Interviewer: Which surface does the binder cover on this target, a STAS/SEC14 domain-containing protein from Rhizobium?

The target sequence is MFTLLTDLPSAVLGFEARGKFTAADYETVLMPAMDAAIKNGPVNLLFVLPEGFHGMELKALRDDLAFGLKHFHDFRKFAFVTDDEAMAALTRNFAFMIPAEMQVFAMAERDRAVSWLQA

The starting minibinder is DEEEDNYEFFRALYIKFLIYALAERGGDEAIEELYKLIESIDDGESPSEALDTIYDALVELMKKFLN

Structure prediction before any mutation:
């Protein structure tokens, strides 16, 4: 499930993600918000993962891969906010492979993530 | 705690990073092959089966475009 976060600076697009990774949420929440933000230039993304995902739809996987391939040059910074140590390690080890800057923050560091996204 | 579902998400994230790296280095021709790969995902597959298939194909595309 994806929820669009409010109360963020206008330069930051934020989502909270938990439960099942569904195509419906991706197509009705994430993609429209991202498409709108891309029109204004490179996007700074905040993803908050308070408990991670507990399942994935095949259509969501396909949607995510296709959308990402279409727009991988349109992102400036990605901030992941999570206390999941495996997610943090994975992201740090592979962050240099993509053209965007990527960083992981603990749940207690969410304000630091928002500040970093604006730097 | 850990589930097969979390493992699938981590695998998907890793594969996504590989796709971005190949797209960046291989240019438009690599990007076209990546779209074909993504569109070939069989609706009858599980997410885990799809990730296995995509990974195997990515290895071959990386040999083609990054060697």

Designer: It covers a largely hydrophobic face formed by two helical stretches of the target, around L58 to K70 and A86 to M97, and their neighboring loops. The binder's first helix supplies most of the contact, helped by the other two. All structures and binding outcomes here are computational estimates, and none has been measured. Each trial makes substitutions in the parent, the best binder so far.

Interviewer: Take A21->G, in the first helix. The alanine rests against target M97.

Designer: This is predicted to improve binding, so G21 is carried forward. Glycine only grazes M97, while binder F17 trades target I98 for T91. Removing the methyl group may let the helix settle differently, enough to offset glycine's usual cost to a helix.

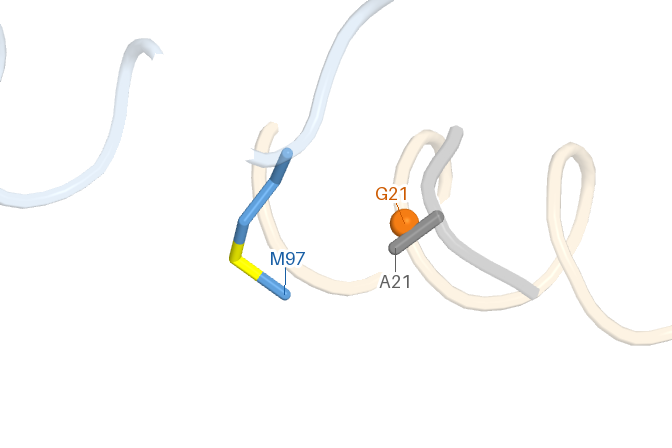
A21->G beside target M97, with the old side chain gray, the new one orange and target residues blue. In every panel, a dashed line is a polar contact in that particular model; the text counts only contacts that most of the models share.

Interviewer: What about I19->V with A23->L? They touch target L69 and F72, respectively.

Designer: The pair is predicted to impair binding severely. Valine scarcely reaches target L65 and L69, while leucine meets both L69 and F72. Binder Y35 loses its hydrogen bond to the target's K70 backbone. Thinner packing at 19 or crowding at 23 could be responsible.

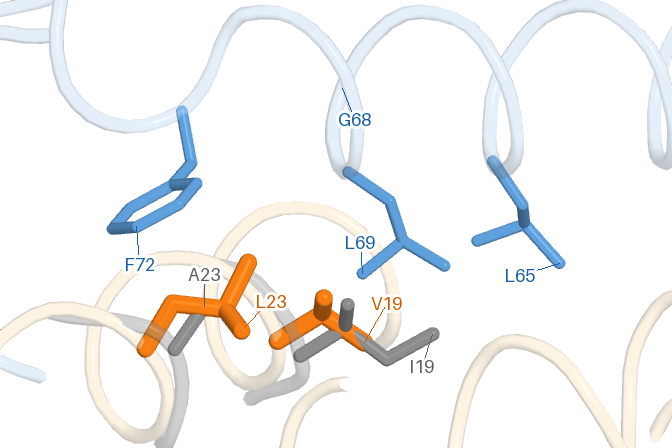
I19->V and A23->L near target L65, L69 and F72, with the old binder laid onto the new pose.

Interviewer: G21->V comes with I41->Y. The glycine grazes target M97, and the loop isoleucine lies against target L58 and R62, hydrogen-bonding to R62 through its backbone.

Designer: Together they are predicted to impair binding. Tyrosine keeps those contacts and adds a hydrogen bond to the R62 backbone. Valine only brushes target M97 and I98, and binder F17, L18 and Y20 each lose contact in that region, suggesting that bulk at 21 props the helix away.

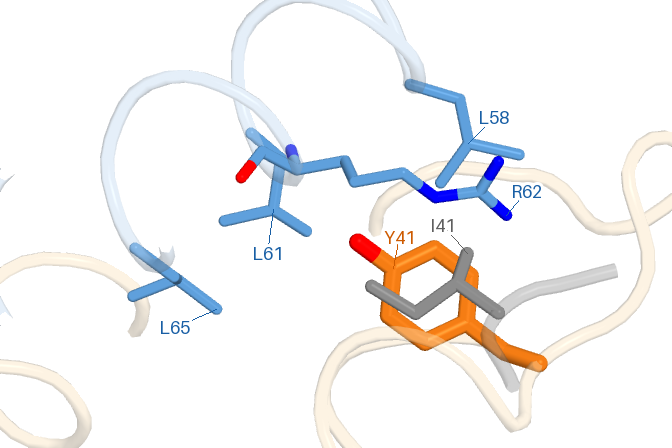
I41->Y among target L58, L61, R62 and L65.

Interviewer: And F17->I with E45->I? The ring sits among target L90, T91, F94 and M102, while the loop glutamate skims target L58.

Designer: The prediction is impaired binding. I17 keeps F94 and M102 and reaches target M97 and I98, but gives up L90 and T91. Position 45 stays peripheral, so the likelier cause is that a branched side chain fills this hollow less well than a ring.

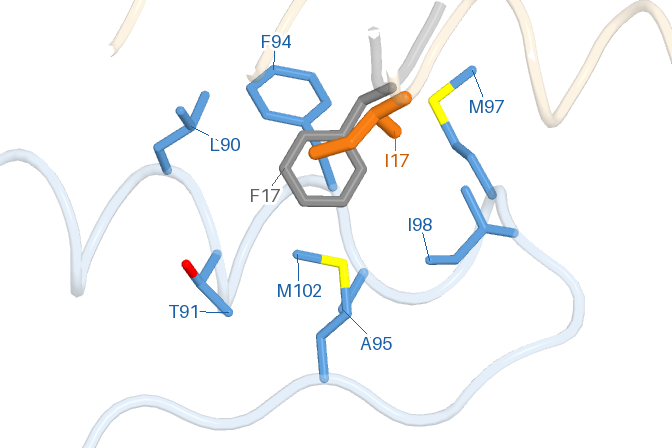
F17->I with target L90, T91, F94, I98 and M102.

Interviewer: How does I38->Q fare with S46->T? I38, in the second helix, contacts target L65 and A66, and S46 hardly meets target L58.

Designer: They are predicted to impair binding. Both new residues keep the same neighbors, although binder K16 loses target L65. Glutamine puts a polar amide against nonpolar side chains, which probably repays little of the cost of shedding its water.

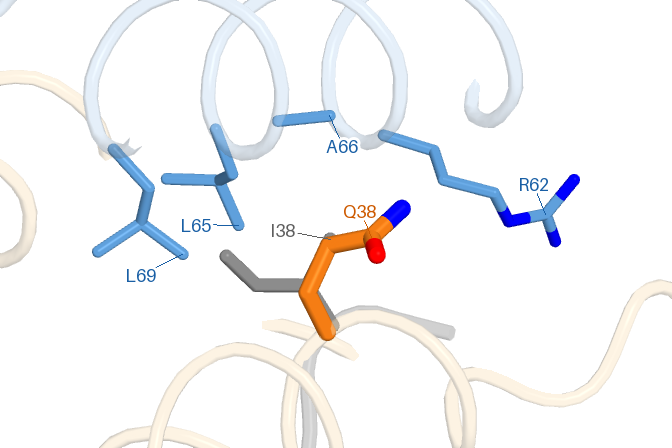
I38->Q beside target R62, L65, A66 and L69.

Interviewer: L51->N is made alone. That leucine, in the third helix, leans on target L61.

Designer: It is predicted to impair binding sharply. Asparagine barely reaches L61, and binder P47 and F10 lose target M56 and L90, respectively. The leucine seems to supply a hydrophobic contact that also steadies the wider interface.

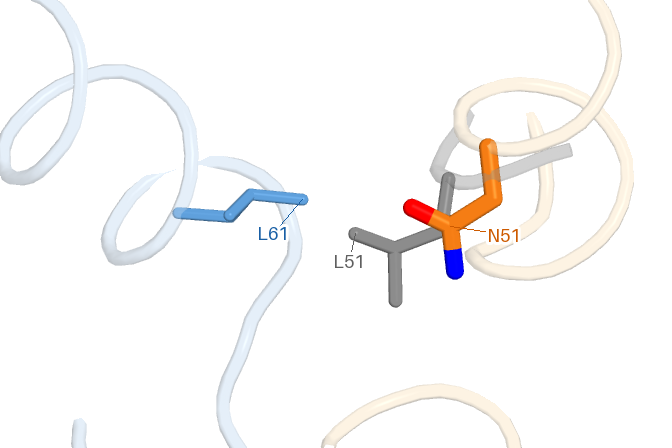
L51->N next to target L61.

Interviewer: What of F17->P and E45->N? Again, F17 contacts target L90, T91, F94 and M102, and E45 skims target L58.

Designer: Predicted binding is greatly impaired. Proline touches target F94, M97 and I98 but none of the ring's other partners, and N45 remains marginal. Proline also lacks the amide hydrogen that a helix needs, so it may distort the main binding helix.

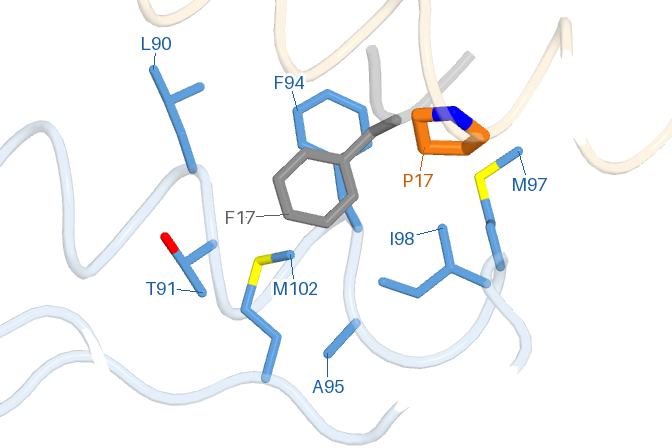
F17->P with target L90, T91, F94, M97 and I98.

Interviewer: Consider E24->F with I38->V. The glutamate hydrogen-bonds to target H73, and the isoleucine covers target L65 and A66.

Designer: This combination is predicted to impair binding heavily. F24 lies against target P99 but cannot make the hydrogen bond. V38 keeps its neighbors and adds target R62, while binder Y35 loses its bond to target K70. Lost polar contacts may matter, though the smaller valine could contribute.

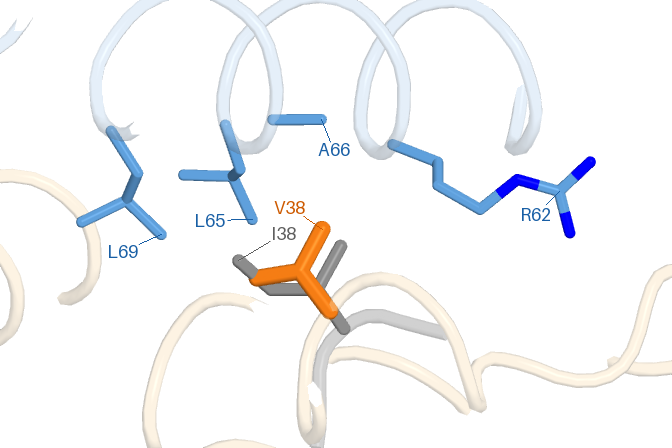
I38->V near target R62, L65, A66 and L69.

Interviewer: Suppose I38->V is paired with L34->V instead. I38 has the same partners, and L34 touches target L69.

Designer: That is predicted to impair binding, though less drastically. Both valines retain those partners, and binder N6 loses a hydrogen bond to the target's F53 backbone. The contacts explain little, but shorter side chains may fit more loosely.

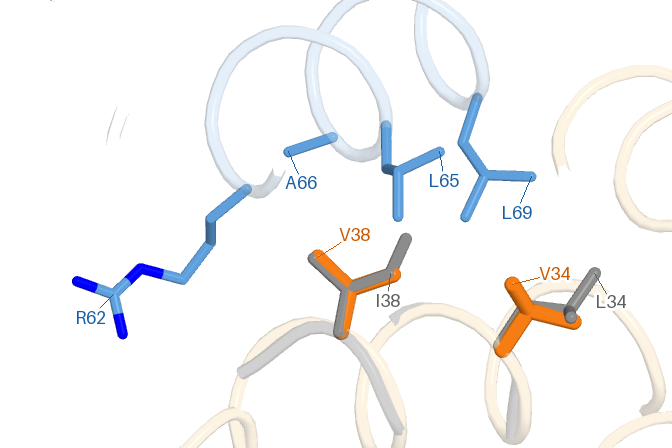
L34->V and I38->V facing target L65, A66 and L69.

Interviewer: What happens with F9->Y and L13->F? F9 contacts target F53, M56 and M87, and L13 contacts target F80, M87 and L90.

Designer: They are predicted to impair binding. Tyrosine loses M56, and F13 keeps F80 but exchanges M87 and L90 for target T91. This nonpolar patch may have little room for an added hydroxyl or a second ring.

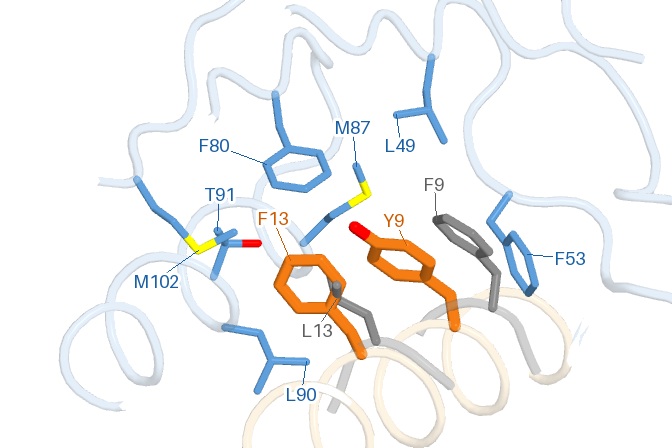
F9->Y and L13->F among target F53, F80, M87, L90 and T91.

Interviewer: Then L34->W with I38->L, where the old residues cover target L69, L65 and A66?

Designer: Binding is predicted to be much impaired. Tryptophan spans L65 and L69, and leucine retains L65 and A66, but the whole pose shifts. Binder F10, L13 and F17 lose target A86, L90 and T91, respectively. The large indole plausibly pushes the binder out of place.

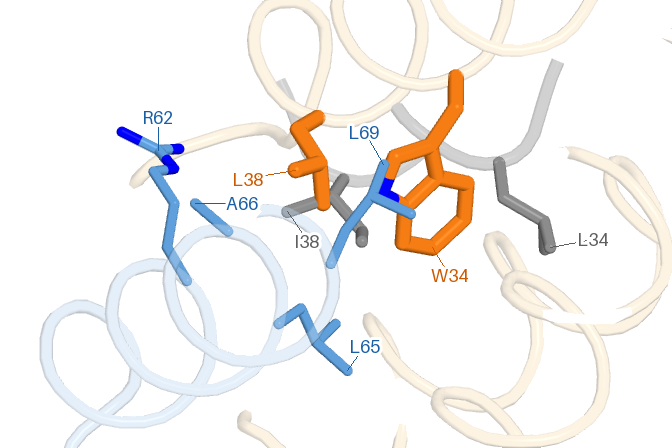
L34->W and I38->L against target L65, A66 and L69.

Interviewer: A23->I comes with P47->V. The alanine touches target F72, and the proline, early in the third helix, touches target M56.

Designer: The two are predicted to impair binding greatly. I23 adds target L69 and V47 adds target L58, yet binder Y35 again loses its bond to target K70. The resemblance to A23->L hints at crowding at 23, although neither enlargement appears alone.

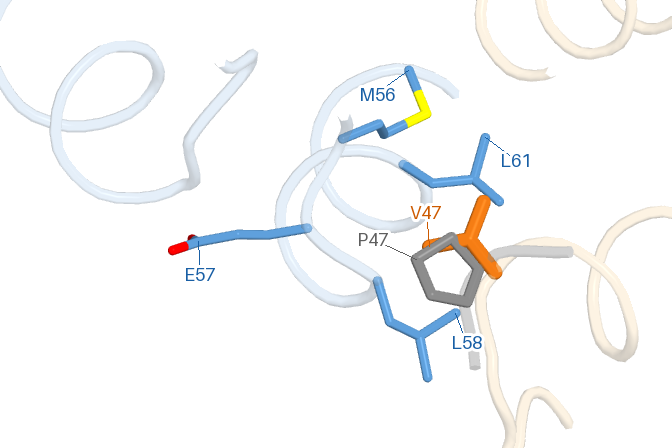
P47->V near target M56, L58 and L61.

Interviewer: How about G21->K and A50->W? G21 grazes target M97, and A50 is only just in reach of target L58 and L61.

Designer: They are predicted to impair binding. Lysine finds no stable partner, while tryptophan lies against target L61 and R62. The pose moves, and binder F9 and F10 lose target M87 and A86. The new ring may gain its contacts at the first helix's expense.

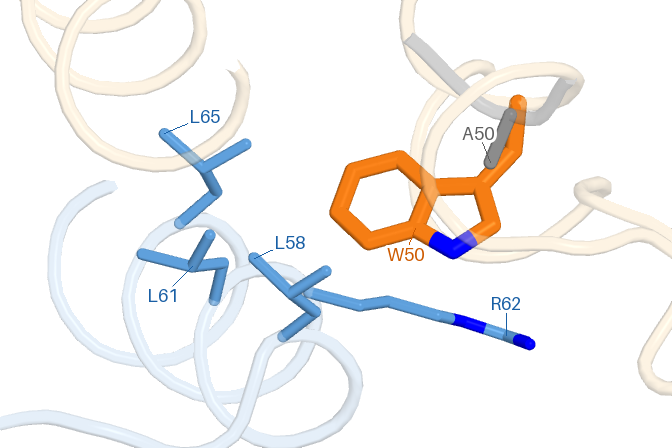
A50->W near target L58, L61 and R62, with the old binder laid onto the new pose.

Interviewer: Take N6->H with Y20->I. N6 hydrogen-bonds to the target's F53 backbone, and Y20 lies over target G68, F72 and I98.

Designer: These are predicted to improve binding, and both join the parent. Histidine rests against target D84 and hydrogen-bonds to it. Isoleucine keeps the tyrosine's partners, while binder F17 regains target I98 and binder E24 settles against target F72 and P99. Either the new polar pairing or a closer fit at 20 could explain it. Binder Y35 loses its bond to target K70 here too, so that bond appears dispensable.

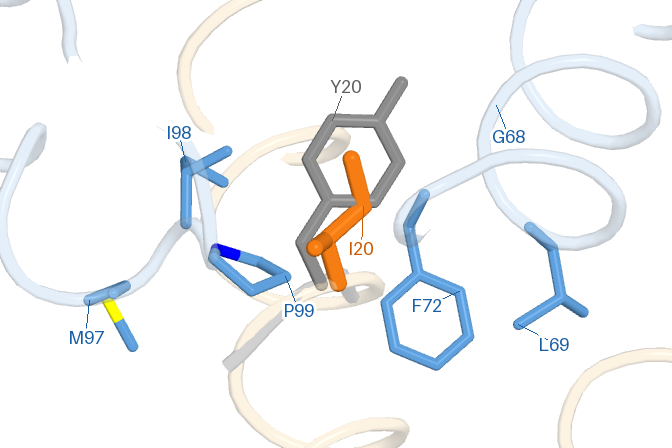
Y20->I among target G68, F72, I98 and P99.

Interviewer: What about Y14->G and F17->A? Both rings touch target L90 and F94, and F17 also reaches target T91, I98 and M102.

Designer: Removing them is predicted to impair binding. Glycine only brushes F94, and alanine keeps F94 alone. Binder I15 and I31 gain contacts elsewhere, which apparently cannot replace the lost aromatic surface.

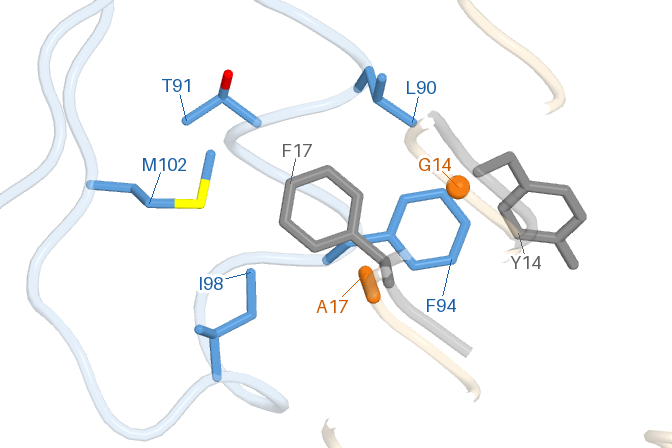
Y14->G and F17->A beside target L90, T91, F94, I98 and M102.

Interviewer: And D5->N by itself? The aspartate sits against the target loop at H54 and G55.

Designer: It is predicted to impair binding severely. N5 makes a backbone-to-backbone hydrogen bond with G55, but the pose shifts, and binder H6 and F9 lose target D84 and M56. Since the two side chains are nearly the same size, the carboxylate probably helps position this end of the helix.

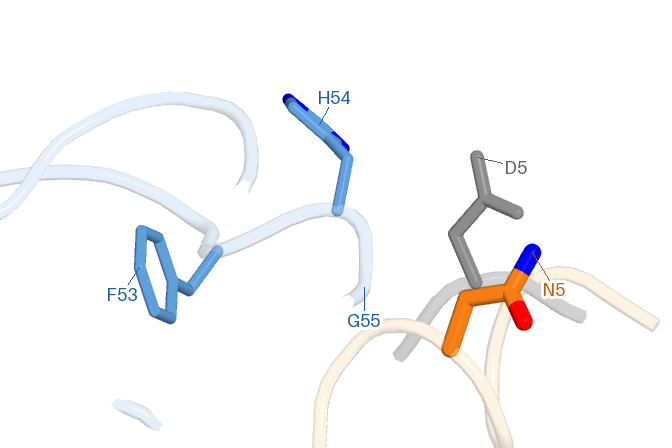
D5->N by target F53, H54 and G55.

Interviewer: F9->L is paired with E60->R. The ring contacts target F53, M56 and M87, while E60, in the third helix, has no lasting target contact.

Designer: The pair is predicted to improve binding, and both substitutions are kept. Leucine retains F53 and M87 and swaps M56 for target F21, while binder D5 gains F53. Its shape may suit this recess better. R60 still has no steady partner, but an effect of the charge reversal cannot be excluded.

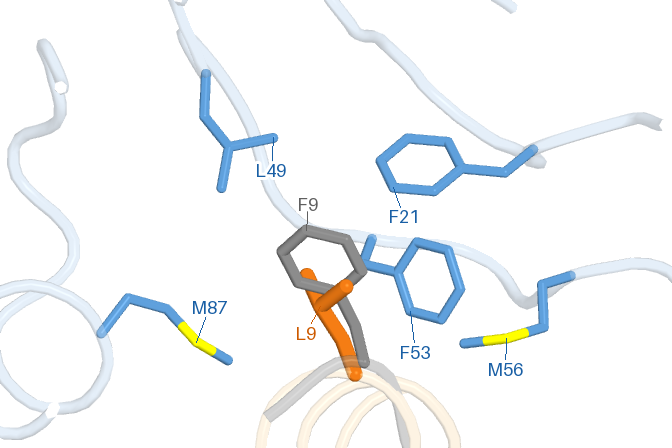
F9->L among target F21, F53, M56 and M87.

Interviewer: What of R25->Q with Y35->F? The arginine hydrogen-bonds to the target backbone at F96 and M97, and the tyrosine rests on target L69.

Designer: Impaired binding is the prediction. Phenylalanine keeps L69, but glutamine makes no stable contact. That points toward the arginine, whose length and guanidinium group suit backbone carbonyls at the end of a target helix, though the missing hydroxyl might also count.

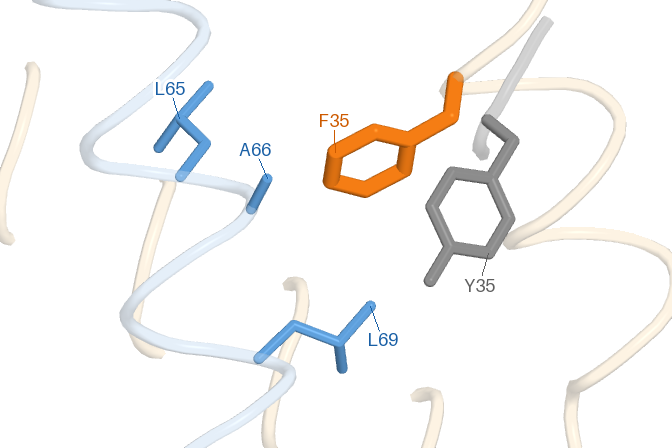
Y35->F near target L65, A66 and L69, with the old binder laid onto the new pose.

Interviewer: And E2->D, where the glutamate just skims target H54?

Designer: Binding is predicted to stay about the same, and the parent is retained. Aspartate only brushes target F53 and H54, so shortening this peripheral side chain seems to matter little.

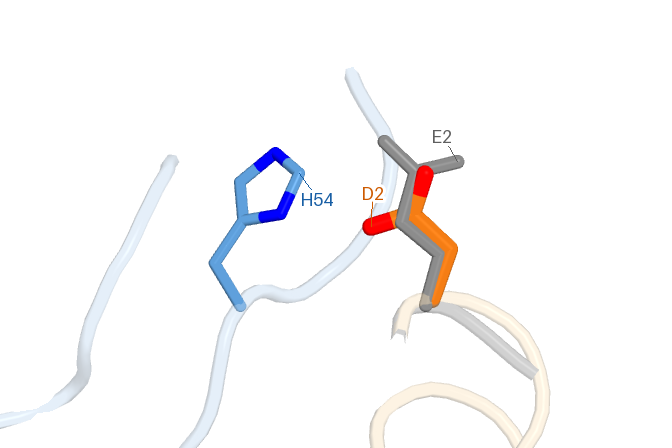
E2->D near target H54.

Interviewer: Which design comes out best overall?

Designer: The one carrying N6->H, F9->L, Y20->I, A21->G and E60->R. It is predicted to bind far better than the start, with a confidently modelled interface.

Its sequence is DEEEDHYELFRALYIKFLIIGLAERGGDEAIEELYKLIESIDDGESPSEALDTIYDALVRLMKKFLN

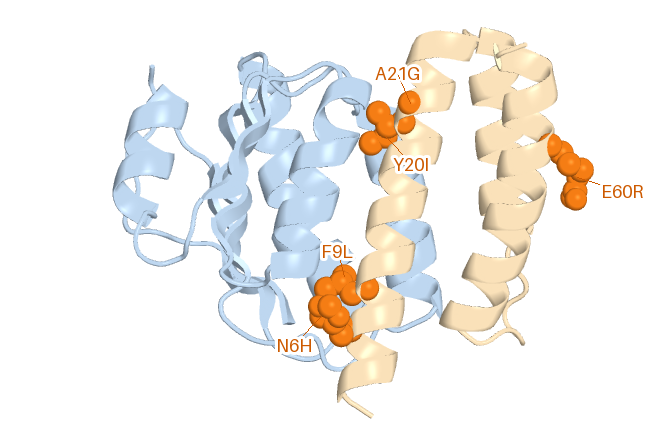
The whole final complex, with the target pale blue, the binder pale orange and side chains that differ from the start as orange spheres.

Interviewer: So what does this target want from a binder?

Designer: The predictions favor a closely fitted hydrophobic face. On the first helix, that means leucines at 9 and 13 for the target's F53, M87 and L90 region, rings at 14 and 17 around target F94, and isoleucines at 19 and 20 toward target L69 and F72. Positions 21 and 23 appear best kept small. Binder L34 and I38 cover target L65, A66 and L69, and binder L51 covers target L61.

Polar residues border that face in the model. Binder D5 sits by target H54, H6 pairs with target D84, K16 with target D64, E24 with target H73, D43 with target R62, and R25 with the target backbone at F96 and M97.

The predictions disfavor asparagine at 5 or 51 most clearly, since those substitutions appear alone. Paired substitutions also argue against losing the ring at 17, putting proline within the first helix, making 38 polar, dropping the hydrogen bonds of 24 or 25, and forcing tryptophan into 34 or 50.